# Fitting a helical minibinder to a CRAL-TRIO domain

A surface made largely of leucine, isoleucine, valine and phenylalanine offers a binder plenty to bury but few directional bonds to fix its position. With charged residues nearby, the problem is to match the shape of the nonpolar patch while finding suitable chemistry for its edges. Such is the site on this CRAL-TRIO domain-containing protein from Allacma fusca.

Target sequence: MINLTTWDAPSELKALFPYYLAGFDYDQRPVWVLEAGKLDFRRVVEPGEESLATAKRYLFQAIFNIIRSFLEADSGDKEVRKALIILDMEGFNLKQVNSAPTFAVFTELFAKYWDLLLAIIDNIVVLNANYVTKIAYDILRPVLGQLLERVDLYGSNKNTWVPRLIKLMPVEIIPPWYGGREDFKPLRVFG

Starting binder, an 86-residue minibinder: MNFDDDDDDEDDAKEFAEFLEALLKYLKWFINNRKFGDDDFRDDMNDLEKLFDMLEDENPDYREIVKRLRKLLARIFKRLKKSAKQ

Predicted structure:
């Protein structure tokens, strides 16, 4: 049995797929940031099944870390069970995902773990969506199902999405590259 | 075919067409290797072969291709989510 709380992912994988907990929003939801536009999925799936299995384990560790962050929320009179996800799509191109093993990973994620995703994700705020991102999103709409209602898709114009972030969370937990303060420090960094 | 009108659109359109072809090839493999039932298999393969024909057109109607692809994906993934829970 693999214990995801203590599993130490390979250093190369952590460097390729970093993610971080920025803080907690006004509803005490943990705010997780993933720079998804920079993720080279093909690099981890094309070497073979062992590399793919390790990447899947890293993904499940990330899901566990998100769930664990619910325990870190201020739990006064409010029970927190869902996160806010910021997906930064800057730099995304279809070459990053254009492979059969990558399609297989997404197929498994949505076919088997859809209920889990619905249970732990309250909102996905997509930033810096380019033309390719918007087309990919449109193709994936039926696969996203009920998660579609929780996706807010924004382009590269900060004037359209910085005000949204400021309404959702304290400016102190917004990274400066998303319009926050220069003294920002994430609560936890993975990779 | 193009959703933007500047010179970079040709590279984006080429990348999009390559993505669609790779996705359709994957779906063909997936349908052949996942047996939901004879009627479902026939319907999925008929829709998929039509998509390949449309993508091979001299001037592909990408808007209609995407529309049909979304319907096929919805049908396939609805069955996948049902079978995965059982």
């Amino acid at each position: 049995m693999i214990n995801l709380t203590t599993w130490d992912a390979p250093s190369e994988l952590k460097a390729l797929f970093p993610y971080y907990l920025a803080g907690f929003d006004y509803d005490q939801r943990p705010v997780w940031v993933l720079e998804a536009g920079k993720l080279d999925f093909r690099r981890v799936v094309e070497p073979g099944e062992e590399s793919l299995a390790t990447a899947k384990r890293y993904l499940f560790q990330a899901i566990f870390n998100i769930i664990r962050s619910f325990l870190e929320a201020d739990s006064g009179d409010k029970e927190v069970r869902k996160a806010l996800i910021i997906l930064d799509m800057e730099g995304f191109n279809l070459k990053q995902v254009n492979s059969a093993p990558t399609f297989a990973v997404f197929t498994e994620l949505f076919a088997k773990y859809w209920d889990l995703l619905l249970a732990i994700i309250d909102n996905i705020v997509v930033l810096n969506a380019n033309y390719v991102t918007k087309i990919a999103y449109d193709i994936l709409r039926p696969v996203l199902g009920q998660l579609l209602e929780r996706v807010d898709l924004y382009g590269s114009n900060k004037n359209t999405w910085v005000p949204r972030l400021i309404k959702l969370m304290p400016v102190e937990i917004i990274p400066p590259w998303y319009g926050g303060r220069e003294d920002f420090k994430p609560l936890r960094v993975f990779g | 075919m193009n959703f933007d009108d500047d010179d970079d659109d040709e590279d984006d359109a080429k990348e999009f067409a390559e993505f669609l072809e790779a996705l359709l090839k994957y779906l063909k493999w997936f349908i052949n290797n996942r047996k939901f039932g004879d009627d479902d298999f026939r319907d999925d393969m008929n829709d998929l072969e039509k998509l390949f024909d449309m993508l091979e057109d001299e001037n592909p109607d990408y808007r209609e291709i995407v529309k049909r692809l979304r319907k096929l994906l919805a049908r396939i993934f609805k069955r996948l989510k049902k079978s995965a829970k059982q």

All structures and binding changes here are a computational model's predictions, not experimental observations.

The binder starts with two helices against the site. On helix 2, F16, F19, L23 and Y26 meet a surface that includes target L94, F103, I135 and I139. Helix 4 runs from target I139 and P142 toward A111 and W114, with salt bridges to target D138 and D115. Each trial mutates the working design, the best binder so far, and is compared with it. Residues numbered 94 and above always belong to the target.

## Trial 1: R70Q

R70Q brings a large predicted gain. On helix 4, R70 forms a salt bridge with target D138 and lies against I139 and P142. Glutamine gives up the salt bridge, stays against I139 and P142, and hydrogen-bonds to the backbone of D138 and I139. Backbone groups are less mobile than a charged side chain, so they may anchor the helix more precisely.

The binder also repositions, which could contribute: E15 reaches target Y131 and F19 gains I135 and A136, while F19 and L23 leave F103 and A74 leaves P142. R70Q enters the working design.

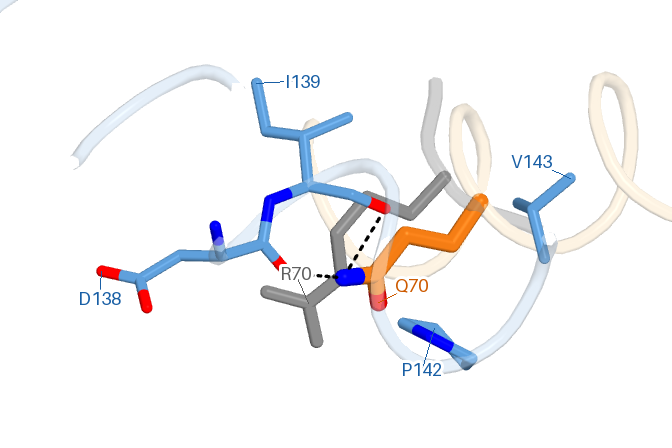
R70Q beside target D138, I139, P142 and V143, with the old side chain in gray, the new one in orange and target residues in blue. In every panel, a dashed line is a polar contact in that particular model; the text goes by what most predictions agree on, which may be fewer bonds.

## Trial 2: L80R

With L80R, predicted affinity is much lower. L80, on helix 4, rests against target A111, whose methyl group suits a nonpolar neighbor. The model cannot place the arginine variant reliably, so its contacts are unknown, but a long, charged side chain plausibly fits this spot poorly. L80 stays.

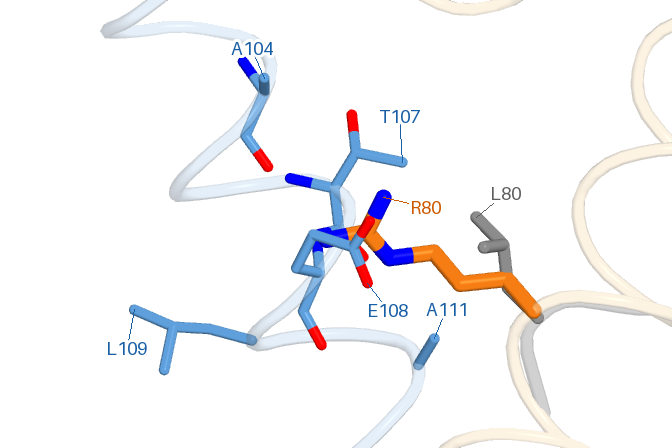
L80R overlaid on the earlier design's pose, near target T107, E108 and A111.

## Trial 3: E15Y

E15Y ranks far lower. The glutamate on helix 2 lies along target Y131 and V132, and tyrosine leaves the binder without a dependable placement. Pairing aromatic rings can be favorable, but here the rigid ring may need more room than the flexible glutamate does. The mutation is dropped.

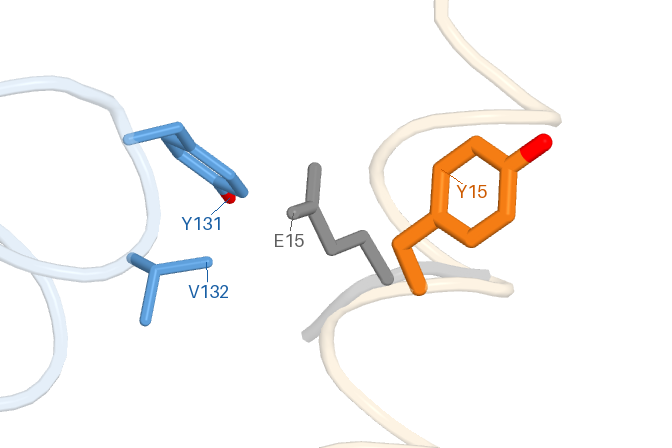
E15Y overlaid on the earlier design's pose, beside target Y131 and V132.

## Trial 4: A74L and A84E

Together, A74L and A84E produce a large predicted loss. Both sit on helix 4. Leucine turns A74's glancing contact with target V143 into a fuller one, while glutamate trades A84's contact with target K112 for A111, forming no salt bridge with the lysine. Elsewhere, E15 loses target Y131 and W29 loses target P101. Either larger side chain might disturb the fit, and the trial cannot separate them. Neither is kept.

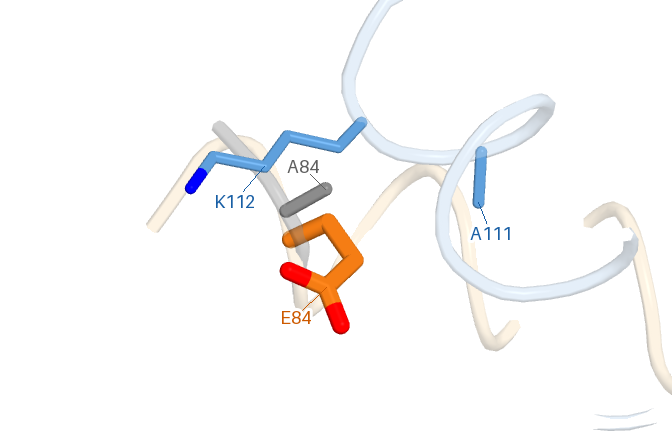
A84E with target A111 and K112.

## Trial 5: K81G

K81G comes out far behind in the prediction. K81, on helix 4, contacts target A111 and W114, a reminder that lysine's hydrocarbon stem can cover nonpolar surface. No reliable binding arrangement emerges with glycine. It removes that stem and tends to destabilize helices, and either effect could explain the loss. K81 remains.

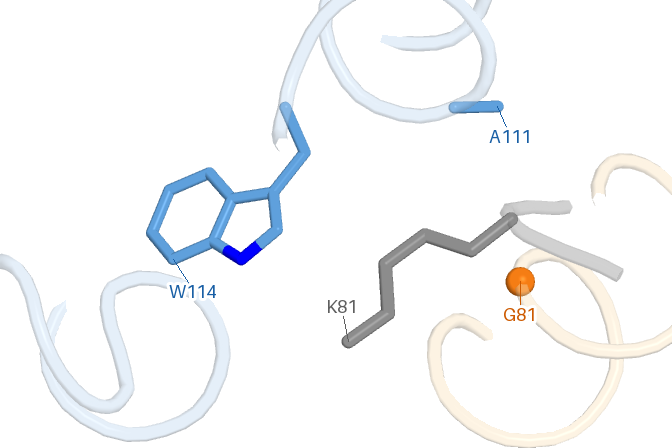
K81G with target A111 and W114.

## Trial 6: E15L

Predicted affinity is lower with E15L. Leucine touches target Y131 and V132 just as glutamate does, so the contacts do not explain the difference. Perhaps this position prefers a slender side chain with a polar tip that can face water. The working design is unchanged.

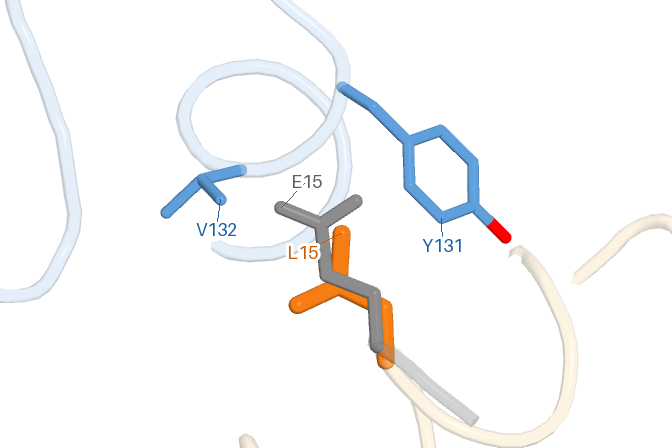
E15L beside target Y131 and V132.

## Trial 7: K85Y

K85Y gives a predicted loss. At the end of helix 4, K85 forms a salt bridge with target D115, whereas tyrosine only grazes target K112. The likely cost is giving up a charge pair without finding a surface for the ring to cover. Lysine is retained.

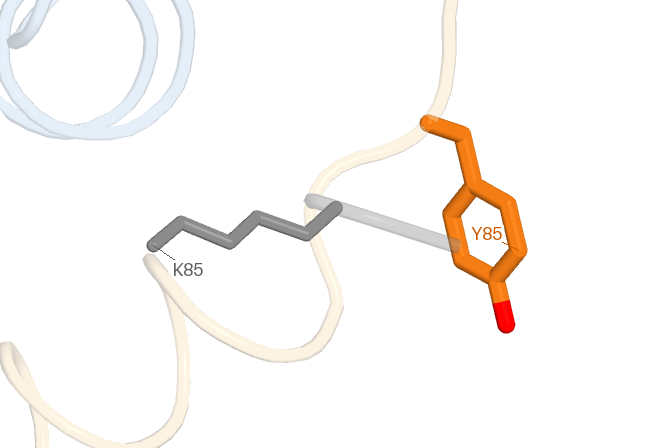
K85Y, with the old binder overlaid on the new pose and no target residue near enough to be drawn.

## Trial 8: L73Y

The L73Y variant ranks far below the working design. L73, on helix 4, meets target V143 within the hydrophobic patch, and with tyrosine the model finds no convincing way to seat the binder. The ring may be too large, or its hydroxyl may be costly to bury among nonpolar groups. L73 stays.

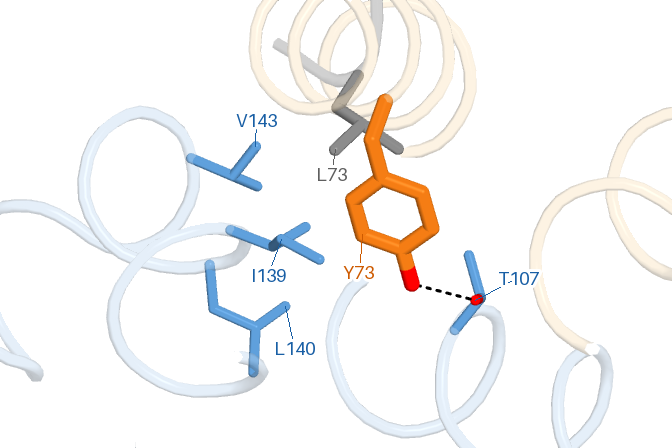
L73Y among target T107, I139, L140 and V143.

## Trial 9: F30N

A large predicted loss follows F30N. The phenylalanine on helix 2 spans target A104, T107 and E108, but the smaller, polar asparagine keeps no lasting hold on the target. The binder moves: F16 gains target I139 and both F19 and L23 regain F103, while E15 loses Y131, F19 loses I135 and W29 loses A100. The new contacts apparently cannot replace the broad cover of the ring, and F30N is discarded.

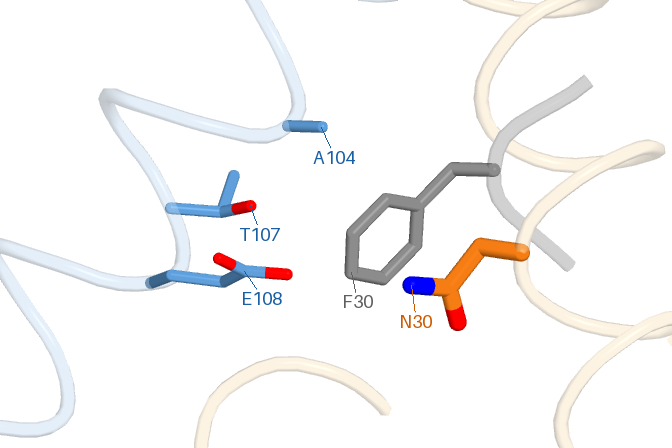
F30N with target A104, T107 and E108.

## Trial 10: W29Y

W29Y leaves predicted affinity about the same. On helix 2, W29 covers target A100, P101 and A104, and tyrosine keeps A100 and P101. Nearby, Y26 leaves target A104 and moves its hydrogen bond from T107 to N98, while L23 regains F103. The smaller aromatic seems adequate, with losses and gains roughly balancing. The working design keeps W29.

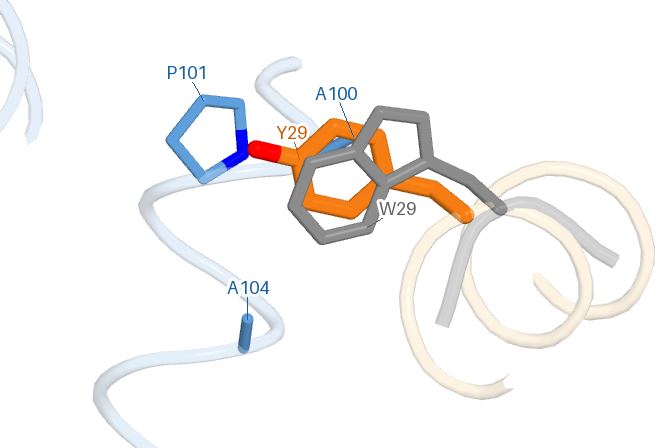
W29Y with target A100, P101 and A104.

## Trial 11: W29Y and E56D

Combining W29Y with E56D makes no appreciable difference to the prediction. Y29 now retains target A104 along with A100 and P101, and L23 and Y26 rearrange as before. Position 56, on helix 3, has no persistent target contact with either acid. Since W29Y alone is neutral, shortening this side chain appears neutral too. Neither mutation is adopted.

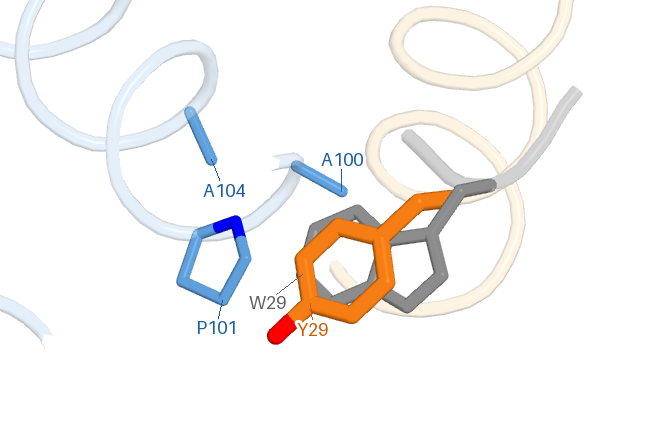
W29Y, from the double mutant, beside target A100, P101 and A104.

## Trial 12: R34K

R34K ranks level with the working design. From a binder loop, either arginine or lysine forms a salt bridge with target E108, suggesting that the two positive groups are interchangeable here. R34 stays.

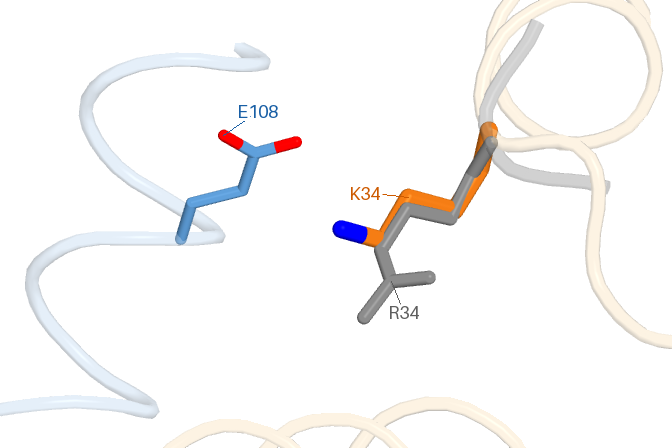
R34K with target E108.

## Trial 13: E15Q and F77L

The pairing of E15Q and F77L falls far behind in the prediction. Glutamine at 15 keeps target Y131 but loses V132. The change on helix 4 is more extensive: F77 nestles among target F110, A111, W114, V143 and L144, and leucine reaches only A111. Underfilling this hydrophobic pocket is a plausible cause, although neither mutation is tested alone. The pair is set aside.

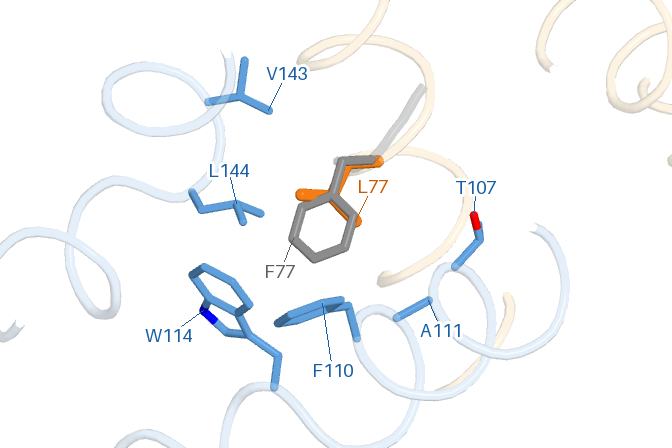
F77L among target F110, A111, W114, V143 and L144.

## Trial 14: D12R

Predicted affinity is higher with D12R. Both aspartate and arginine contact target Y131 from helix 2, so the contacts alone do not account for the gain. Arginine's long stem and flat, positive end can lie favorably against an aromatic ring, and the swap also eases the crowding of negative charge in this acidic stretch of the binder. Either may help. D12R joins R70Q in the working design.

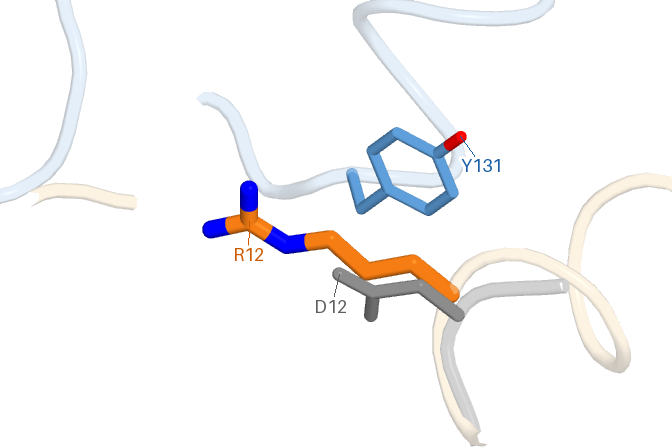
D12R beside target Y131.

## Trial 15: E15N

E15N ranks lower. In the current working design E15 touches target Y131, and asparagine, whose side chain is one carbon shorter, no longer holds that contact. Taken with the tyrosine and leucine results, this suggests that position 15 needs reach as well as a slender, polar character. E15N is not kept.

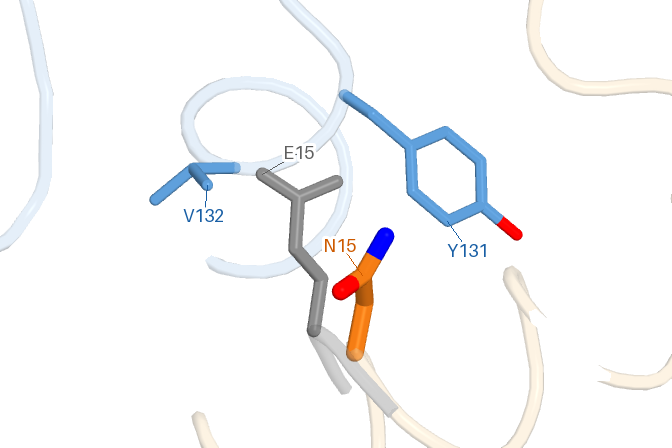
E15N near target Y131 and V132.

## Trial 16: A22I

With A22I, the prediction is essentially unchanged. A22, on helix 2, makes no regular contact with the target, while isoleucine reaches target L94 and K95. E18 gains a salt bridge to K95, L23 meets F103, and Y26 hydrogen-bonds to the backbone of N98. However, Y26 loses target A104 and its bond to T107, and F30 also leaves T107. Contact seems to be redistributed along the helix without a net benefit, so A22 remains.

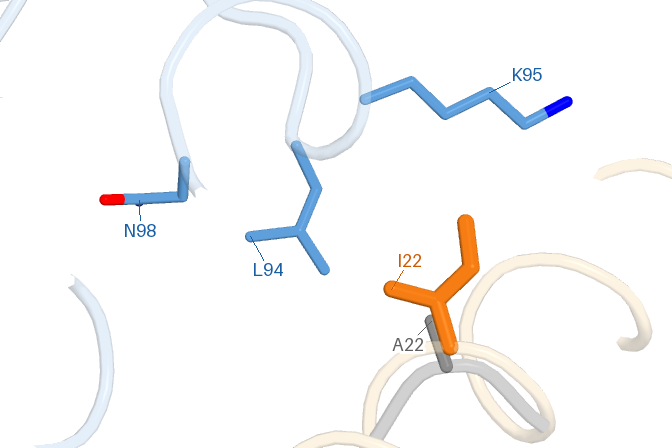
A22I with target L94, K95 and N98.

## Trial 17: E15Q and Y26V

E15Q with Y26V comes out ahead in the prediction. Glutamine preserves the contact with target Y131, having glutamate's length without its charge. Y26 lies over target A100, F103 and A104 and hydrogen-bonds to T107; valine gives up A104 and that bond, keeps A100 and F103, and adds N98 and S99.

Along helix 2, E18 gains target L94, F19 gains V97 and A22 gains N98. Meanwhile W29 loses P101, F30 loses T107, and R34 loses its salt bridge to E108. The smaller valine may let the helix settle toward the target's L94 to N98 stretch, but the gain belongs to the pair. Both mutations are carried forward. Their success also makes F77L the likelier source of the loss in trial 13.

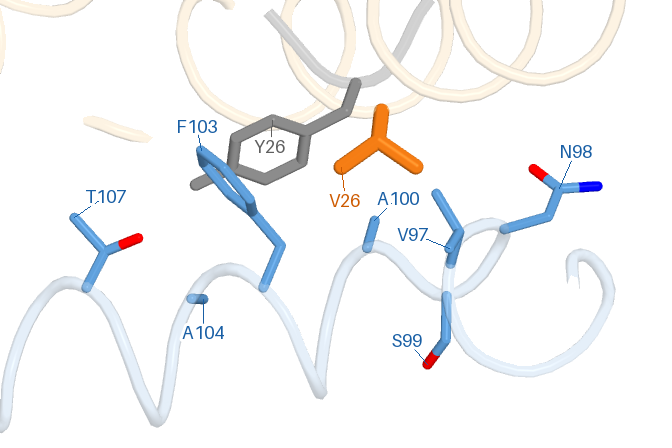
Y26V with target N98, S99, A100, F103, A104 and T107.

## The final design

The best design carries D12R, E15Q, Y26V and R70Q. It ranks far above the start, and the model is confident in its predicted interface.

Final sequence: MNFDDDDDDEDRAKQFAEFLEALLKVLKWFINNRKFGDDDFRDDMNDLEKLFDMLEDENPDYREIVKRLQKLLARIFKRLKKSAKQ

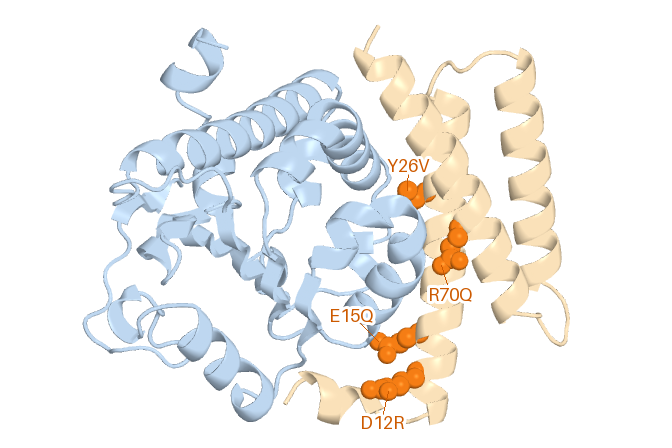
The final complex, with the target in pale blue, the binder in pale orange and side chains that differ from the start as orange spheres.

## What this target wants from a binder

The predictions favor a nonpolar center with well-matched side chains. Binder F77 fills the pocket around target F110, W114, V143 and L144, and F30 covers F103 and A104. Leucines suit positions 73 and 80, and the stem of K81 lies against target A111 and W114. F16, F19, L23 and L69 cover much of the remaining patch, including target I135 and I139, though their importance is untested.

Around that center, the predictions favor glutamine at 70 for bonding to the backbone of target D138 and I139, arginine at 12 beside target Y131, and lysine over tyrosine at 85. Position 15 does best with a long, unbranched polar side chain, and glutamine there with valine at 26 is the preferred combination. Positions 22, 29, 34 and 56 tolerate the substitutions tried.

The changes to avoid, according to the predictions, are stripping the broad rings from 30 and probably 77, putting tyrosine at 73, arginine at 80 or glycine at 81, and enlarging 74 and 84 together. Salt bridges need judging individually: the design ranks higher after losing those to target D138 and E108, but lower when K85Y removes the one to D115.